# Designing a minibinder for spermidine N(1)-acetyltransferase

The target, spermidine N(1)-acetyltransferase from Candidatus Accumulibacter: MVTRILFNYPDYSLTALDEQDKDLILRWRNSESIRHYMYDTRTITPEEHDKWFHRESRNEKSRHFMFREKGRPVGFVSFTDINDRDRRCAWAFNLSDEREGLQKGLGAVMEYFALEYVFEQMAIEKLCCEVLDFNTAVVRLHQRFGFNKEGFLQKHIHRDDGVFGVVVMALFREDWMKIKGEIAKTLFSAS

The starting binder, 64 residues long: MTEEDLLEFYRIVDDFLSFSARSPYGSESSSSNVNYKPPSESDPVEVNGKKFESVEDFFDYVDQ

Predicted complex (target, then binder):
């Protein structure tokens, strides 16, 4: 009997953003656990979100997805600043604010599927992200997936609770392709 | 570091998951964060029978 938690790869999918997802994405964005890690911690009004949602659904330089477990929405993945010439984009993600009953480790699974998509379904060579300096756990998670730090933006974000720096990170497709098999073996089973 | 330790890292990190996103919303600070207490990397943790004085120490162990 295997005692460790393993994820079943076919249970997971990234699905294109749909009107039915609009209100759930806002609820997640406005939850305390997710707001804490945003550049801007204010709650977003339904009107502002509606404008954002419809603008982004038509934005050729972004792609947004629901991350699903057996059809259930459990996270949100966003690719932005898609630059076809430079073969580069940025990304961000969050899990559902409803964590009760969810298997721990879903963040790593979501990252795996996001990286599989961006490097194997899009023509992207370099994936960039920005992480608030106090979120060392995410920096370390990204490093386990092959991201490297490329810079640090000092005193970059001003919030009511402080002034924070930003860790600038990137992952290259060639490095992802070298390590993805090892990561998959850890997450998805001994087979 | 063992494979079980790495799996536990993935489990623990979920409590700290975040991302940063530039927002076209732009504005003043929000209302207060009622009742939210972010998790702390300074809290002690026991992983697979090993005791660490902090979550940060466990993360350092995994990064070796």
């Amino acid at each position: 009997m295997v005692t460790r938690i393993l994820f079943n790869y076919p249970d997971y999918s990234l699905t294109a953003l749909d009107e039915q997802d609009k209100d759930l994405i806002l609820r997640w964005r406005n939850s305390e656990s997710i707001r804490h890690y945003m550049y801007d911690t204010r709650t977003i009004t339904p009107e502002e979100h509606d404008k954002w949602f419809h603008r982004e659904s038509r934005n050729e330089k972004s792609r947004h997805f629901m991350f699903r477990e057996k059809g259930r929405p459990v996270g949100f993945v966003s690719f932005t600043d898609i630059n076809d010439r430079d073969r580069r984009c940025a990304w961000a993600f969050n899990l559902s604010d409803e964590r009760e009953g969810l298997q721990k480790g879903l963040g790593a699974v979501m990252e795996y599927f996001a990286l599989e998509y961006v490097f194997e379904q899009m023509a992207i060579e370099k994936l960039c992200c920005e992480v608030l300096d106090f979120n060392t756990a995410v920096v370390r998670l990204h490093q386990r997936f092959g991201f490297n730090k490329e810079g640090f933006l000092q005193k970059h974000i001003h919030r009511d609770d402080g002034v924070f720096g930003v860790v600038v990170m990137a992952l290259f497709r060639e490095d992802w392709m070298k390590i993805k098999g090892e990561i998959a073996k850890t997450l998805f089973s001994a087979s | 570091m063992t494979e079980e330790d790495l799996l536990e890292f993935y489990r623990i990190v979920d409590d700290f998951l975040s991302f940063s996103a530039r927002s076209p919303y732009g504005s003043e600070s929000s209302s207060s964060n009622v009742n939210y207490k972010p998790p702390s990397e300074s809290d002690p943790v026991e992983v697979n029978g090993k005791k660490f004085e902090s979550v940060e120490d466990f993360f350092d162990y995994v990064d070796q």

The binder's first helix lay against a largely hydrophobic target surface around Ala108, Leu141 and Phe145. A long binder loop ran past the target's strand at Ala92 to Leu95, then along target residues Glu32 to Trp52. The second helix offered two aspartates to target Arg140.

All structures and outcomes here were computed, and none was measured in an experiment. Each design was made from, and compared with, the best one so far, called the parent.

## The long loop and its surroundings

The first design changed alanine 21 to glycine, serine 32 to glycine and asparagine 35 to lysine, and it ranked higher than the start. Binder Gly21 gained a backbone hydrogen bond with target Glu130, and Gly32 one with target Thr41, while Lys35 only grazed target Glu32. Glycine's freedom may have let the backbone approach these partners, though no change was tested alone. All three were carried forward.

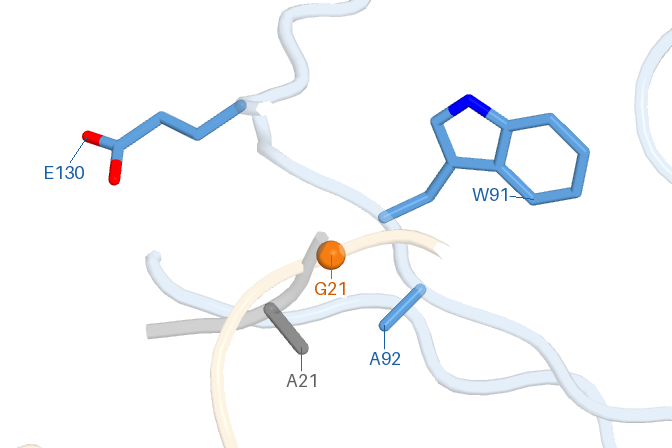
Alanine 21 (gray) to glycine (orange) near target Trp91, Ala92 and Glu130 (blue), with the old binder laid onto the new pose. Here and below, any dashes link polar atoms that lie close in one sampled model; the text goes by what most predictions agree on, which may be fewer bonds.

Changing serine 18 to leucine was predicted to be deleterious. The serine had hydrogen-bonded to the backbones of target Ser33 and Leu95. Leucine lay against target Phe93 and Val138 instead, and this hydrophobic contact apparently did not repay the lost polar anchoring.

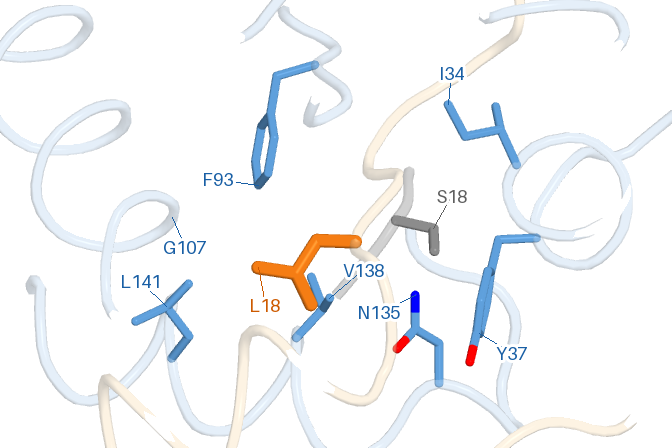
Serine 18 to leucine, with target Ile34, Tyr37, Phe93 and Val138.

With serine 20 changed to phenylalanine, the design scored below the parent. Binder Ser20 had fitted against target Phe93 and Val138 and hydrogen-bonded to target His142. A ring may be too bulky there, but the variant could not be placed reliably.

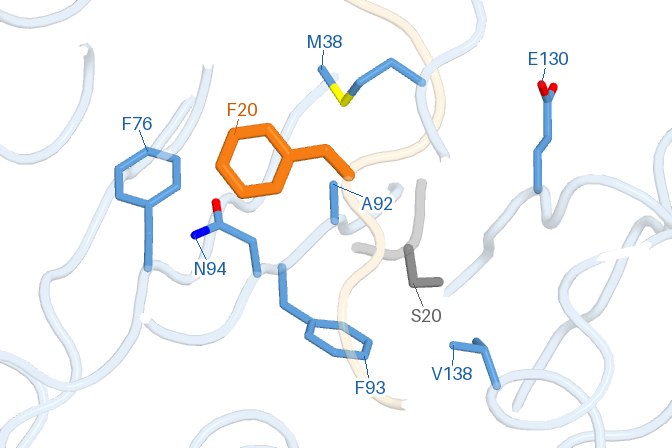
Serine 20 to phenylalanine, laid onto the parent's pose near target Phe93, Asn94 and Val138.

Arginine 22 to asparagine, made together with glutamate 28 to lysine, ranked lower. Binder Arg22 had formed salt bridges with target Asp81 and Glu130, whereas the short, neutral asparagine found no lasting partner. Lys28 gave up a salt bridge with target Arg42. Either loss could have mattered.

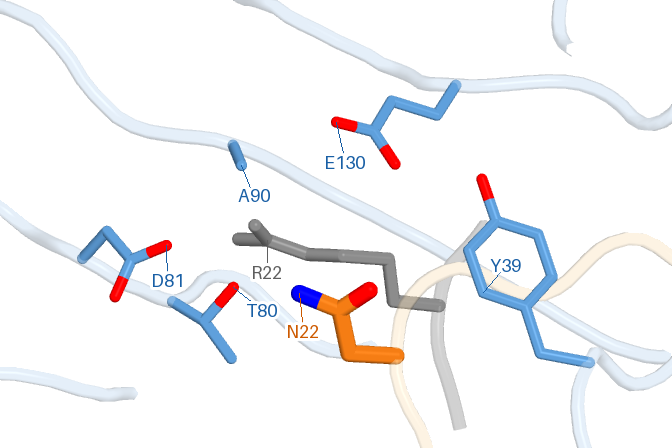
Arginine 22 to asparagine, with target Tyr39, Asp81 and Glu130.

A design changing glutamate 8 to glutamine, tyrosine 36 to arginine and aspartate 60 to glutamate scored far below the parent. Beforehand, binder Tyr36 had rested on target Glu32, Ser33 and His36, binder Asp60 had paired with target Arg140, and binder Glu8 had made no steady contact. No reliable pose emerged to explain the drop.

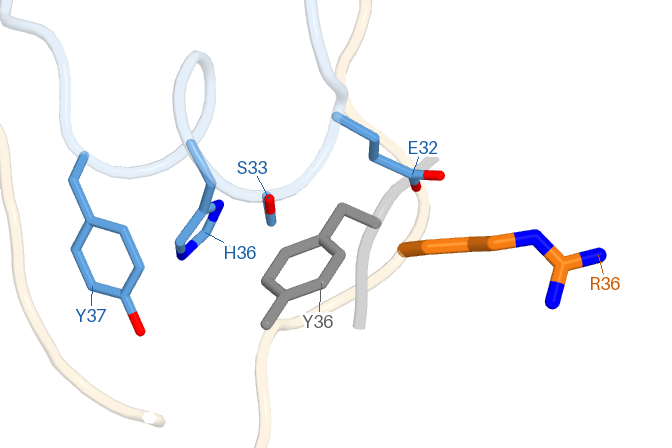
Tyrosine 36 to arginine, with target Glu32, Ser33 and His36.

The next design changed serine 18 to phenylalanine, glycine 21 to alanine and glycine 32 to serine, and was predicted to bind worse. Binder Phe18 still touched target Ile34 and Tyr37 but lacked serine's hydrogen bonds. Position 21 traded its backbone bond with target Glu130 for one with target Tyr39, and position 32 lost its bond to target Thr41. These effects could not be separated.

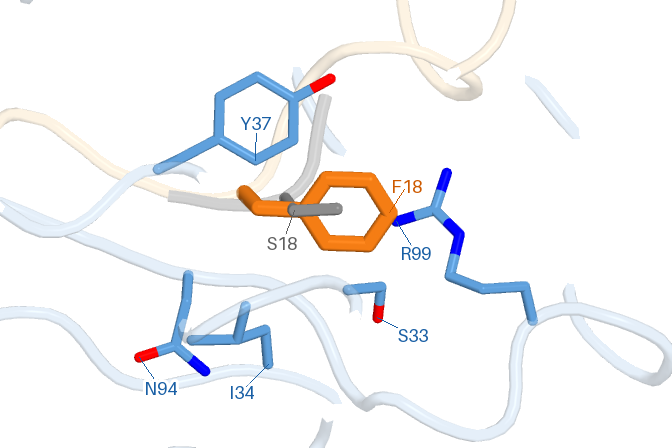
Serine 18 to phenylalanine, with target Ser33, Ile34 and Tyr37.

Changing glutamate 28 to glycine gave a design that ranked far higher. The glutamate had paired with target Arg42 but also sat near the negative charge of target Glu48. Glycine bonded to Arg42 through its backbone, and binder Arg11 and Asp14 gained polar contacts elsewhere. Relief of charge repulsion, added flexibility or both may explain the gain. This design became the parent.

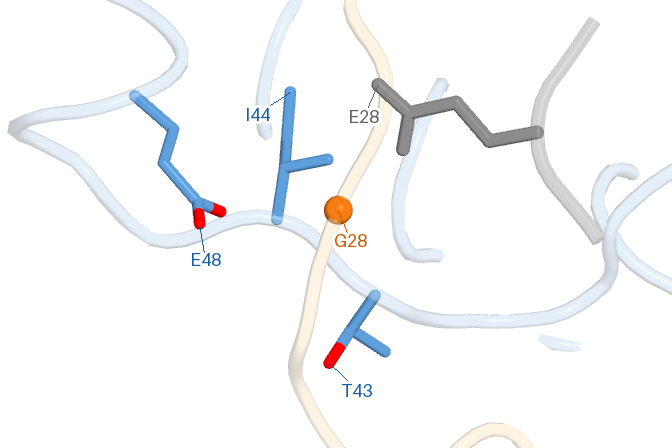
Glutamate 28 to glycine near target Thr43, Ile44 and Glu48, with the old binder laid onto the new pose.

## The middle of the first helix

Together, tyrosine 10 to leucine and arginine 11 to methionine were predicted to be strongly deleterious. Binder Tyr10 had spanned target Ala108, Leu141, Phe145, Thr186 and Leu187, of which the smaller leucine reached only Ala108. Methionine stayed against target Lys104 but lost arginine's hydrogen bond to the backbone of target Ile5. Both losses plausibly loosened the helix.

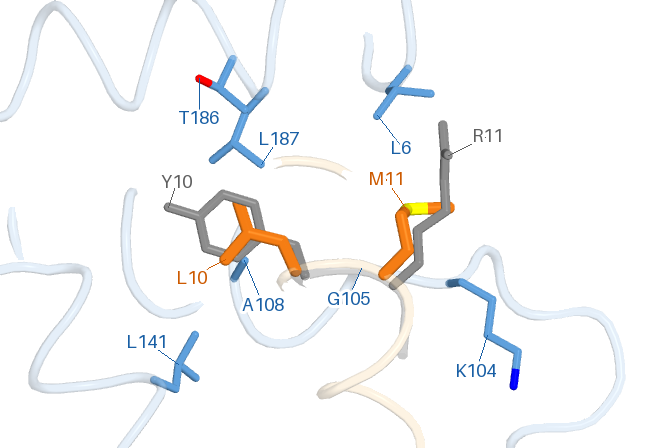
Tyrosine 10 to leucine and arginine 11 to methionine, with target Lys104, Ala108, Leu141 and Leu187.

## The outer stretch of the loop

Serine 30 to valine ranked far lower than the parent. Serine had lain against target Thr43, while valine merely brushed target Arg42. Binder Pro24 and Tyr25 also lost contact with target Ala92 and Phe76, respectively, suggesting that the branched side chain shifted the loop.

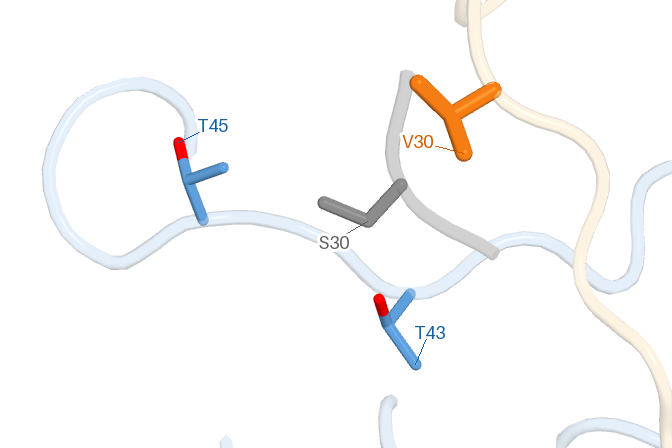
Serine 30 to valine, with target Thr43 and Thr45.

Changing tyrosine 36 to isoleucine left the design far inferior by the score. The ring had covered Glu32, Ser33 and His36 on a target helix, but isoleucine touched only Glu32. A broad, flat side chain probably suited this surface better.

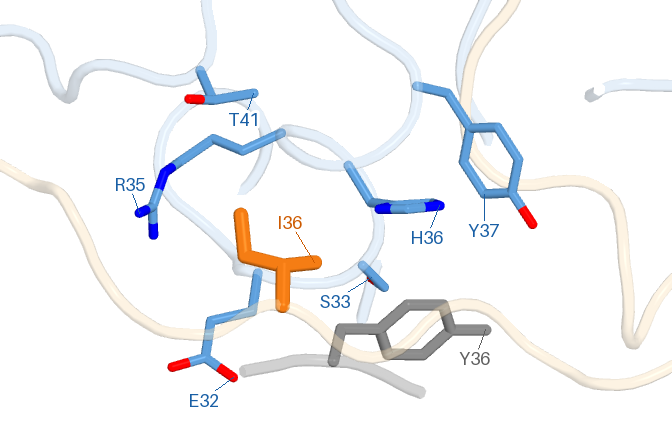
Tyrosine 36 to isoleucine, with target Glu32, Ser33 and His36.

The combination of glycine 28 to glutamate and glycine 32 to serine scored far below the parent. Backbone bonds to target Arg42 and Thr41 disappeared, although binder Ser32 hydrogen-bonded to target Arg35. Since the opposite change at position 28 had been strongly beneficial alone, the returning glutamate could account for much of the drop.

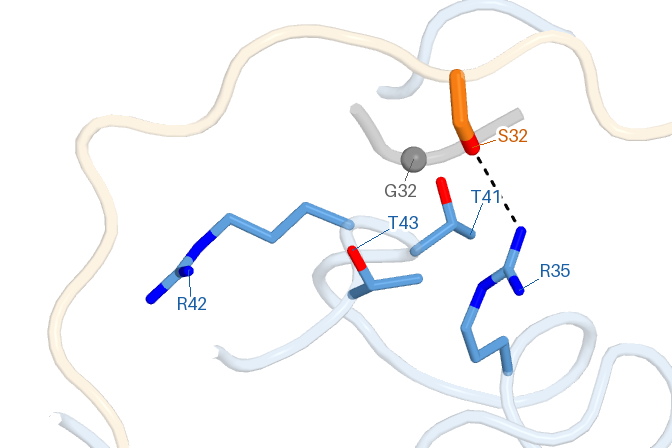
Glycine 32 to serine, with target Arg35, Thr41 and Arg42.

## The first helix and the two ends of the loop

A design with phenylalanine 9 to valine, tyrosine 10 to leucine and valine 13 to glutamate was predicted to bind far worse. The original residues had covered a target patch including Ala137, Leu141 and Phe145. Removing two rings and placing a charge on this hydrophobic face was probably costly, though the new pose was too uncertain to show it.

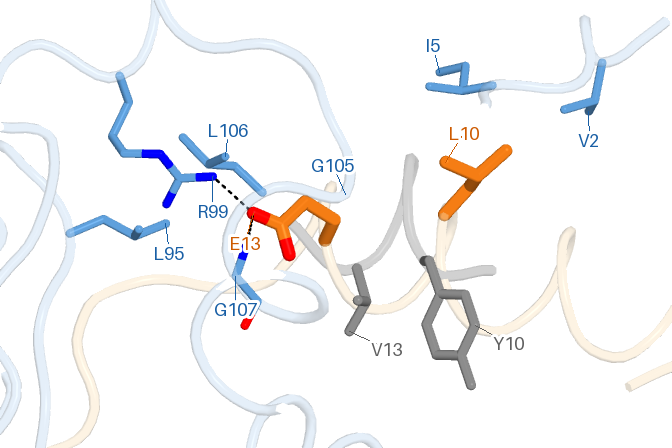
Tyrosine 10 to leucine and valine 13 to glutamate, with target Ile5, Leu95 and Arg99.

Phenylalanine 16 to tyrosine and leucine 17 to phenylalanine together scored above the parent. Binder Phe17 kept leucine's contacts with target Leu95, Val138 and Leu141, exchanging target Ala137 for Phe93. Binder Tyr16 also left Ala137 and formed a backbone hydrogen bond with target Tyr37. The ring at 17 may have filled the hydrophobic pocket more fully, but neither change was isolated. Both were carried forward.

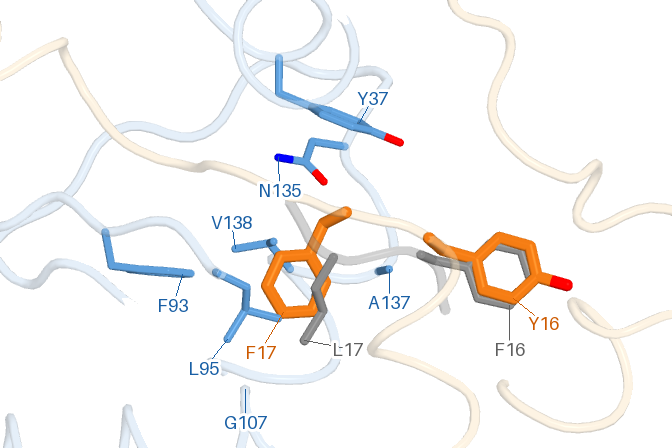
Phenylalanine 16 to tyrosine and leucine 17 to phenylalanine, with target Tyr37, Phe93, Leu95 and Val138.

Proline 38 to glutamine was inferior by the score. Proline had rested on target His36, whereas glutamine touched target Tyr37 and bonded to the backbone of target Phe134. Meanwhile, binder Lys35 and Tyr36 lost their backbone bonds to target Glu32, so proline's rigidity may have held its neighbours in place.

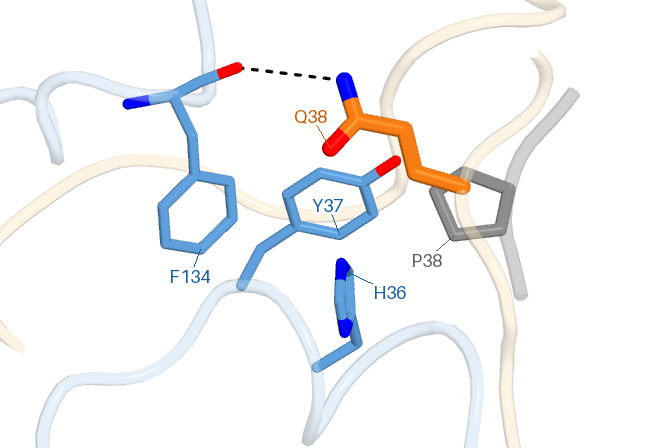
Proline 38 to glutamine, with target His36, Tyr37 and Phe134.

When leucine 6 was changed to tryptophan and aspartate 14 to histidine, the design ranked far lower. Binder Leu6 had touched target Arg144 and Thr186, and binder Asp14 had hydrogen-bonded to the backbone of target Gly105, Leu106 and Gly107. A run of backbone amides suits a carboxylate, which histidine would imitate poorly. Without a dependable pose, however, crowding by tryptophan remained another explanation.

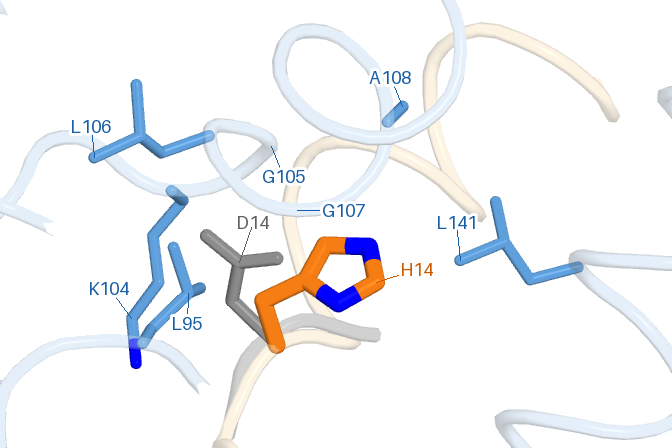
Aspartate 14 to histidine, with target Gly105, Leu106 and Gly107.

Serine 18 to aspartate, serine 20 to tyrosine and tyrosine 25 to phenylalanine were jointly predicted to be strongly deleterious. Binder Asp18 gained a salt bridge with target Arg99. However, position 20 lost its backbone pairing with target Phe93, and its new ring met target Phe76 and Asn94, former partners of binder Tyr25. Phe25 lacked the hydroxyl for a bond to Asn94. The rearrangement apparently outweighed the new contacts.

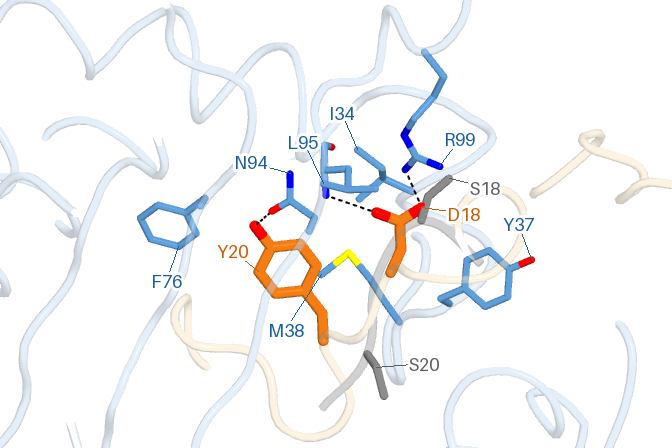
Serine 18 to aspartate and serine 20 to tyrosine, with target Phe76, Asn94, Leu95 and Arg99.

## The whole interface

The best design carried Tyr16, Phe17, Gly21, Gly28, Gly32 and Lys35. It ranked far higher than the start, and its interface was predicted with confidence.

Its sequence: MTEEDLLEFYRIVDDYFSFSGRSPYGSGSSSGNVKYKPPSESDPVEVNGKKFESVEDFFDYVDQ

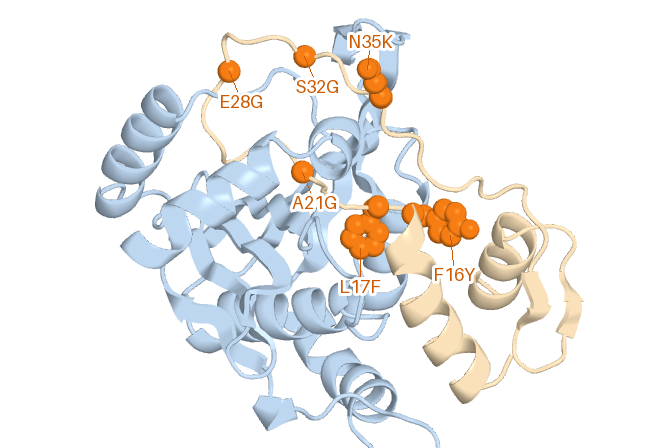
The final complex, with the target pale blue, the binder pale orange and the changed side chains as orange spheres.

On the binder's first helix, the predictions favored keeping aromatic rings at 9 and 10 against the target's Leu141 patch, with Arg11 and Asp14 bonding to target backbone. Tyrosine at 16 with phenylalanine at 17 was preferred beside the hydrophobic pocket. All these preferences came from combined changes, as did the case for Arg22 between target Asp81 and Glu130.

In the binder's loop, they favored small residues that let the backbone make hydrogen bonds: serines at 18, 20 and 30, glycine at 28 and, less certainly, glycines at 21 and 32. A ring at 36 and proline at 38 suited the surface around target His36. The predictions argued against replacing those serines with larger hydrophobic residues, shrinking the rings at 10 or 36, and placing a negative charge beside target Glu48.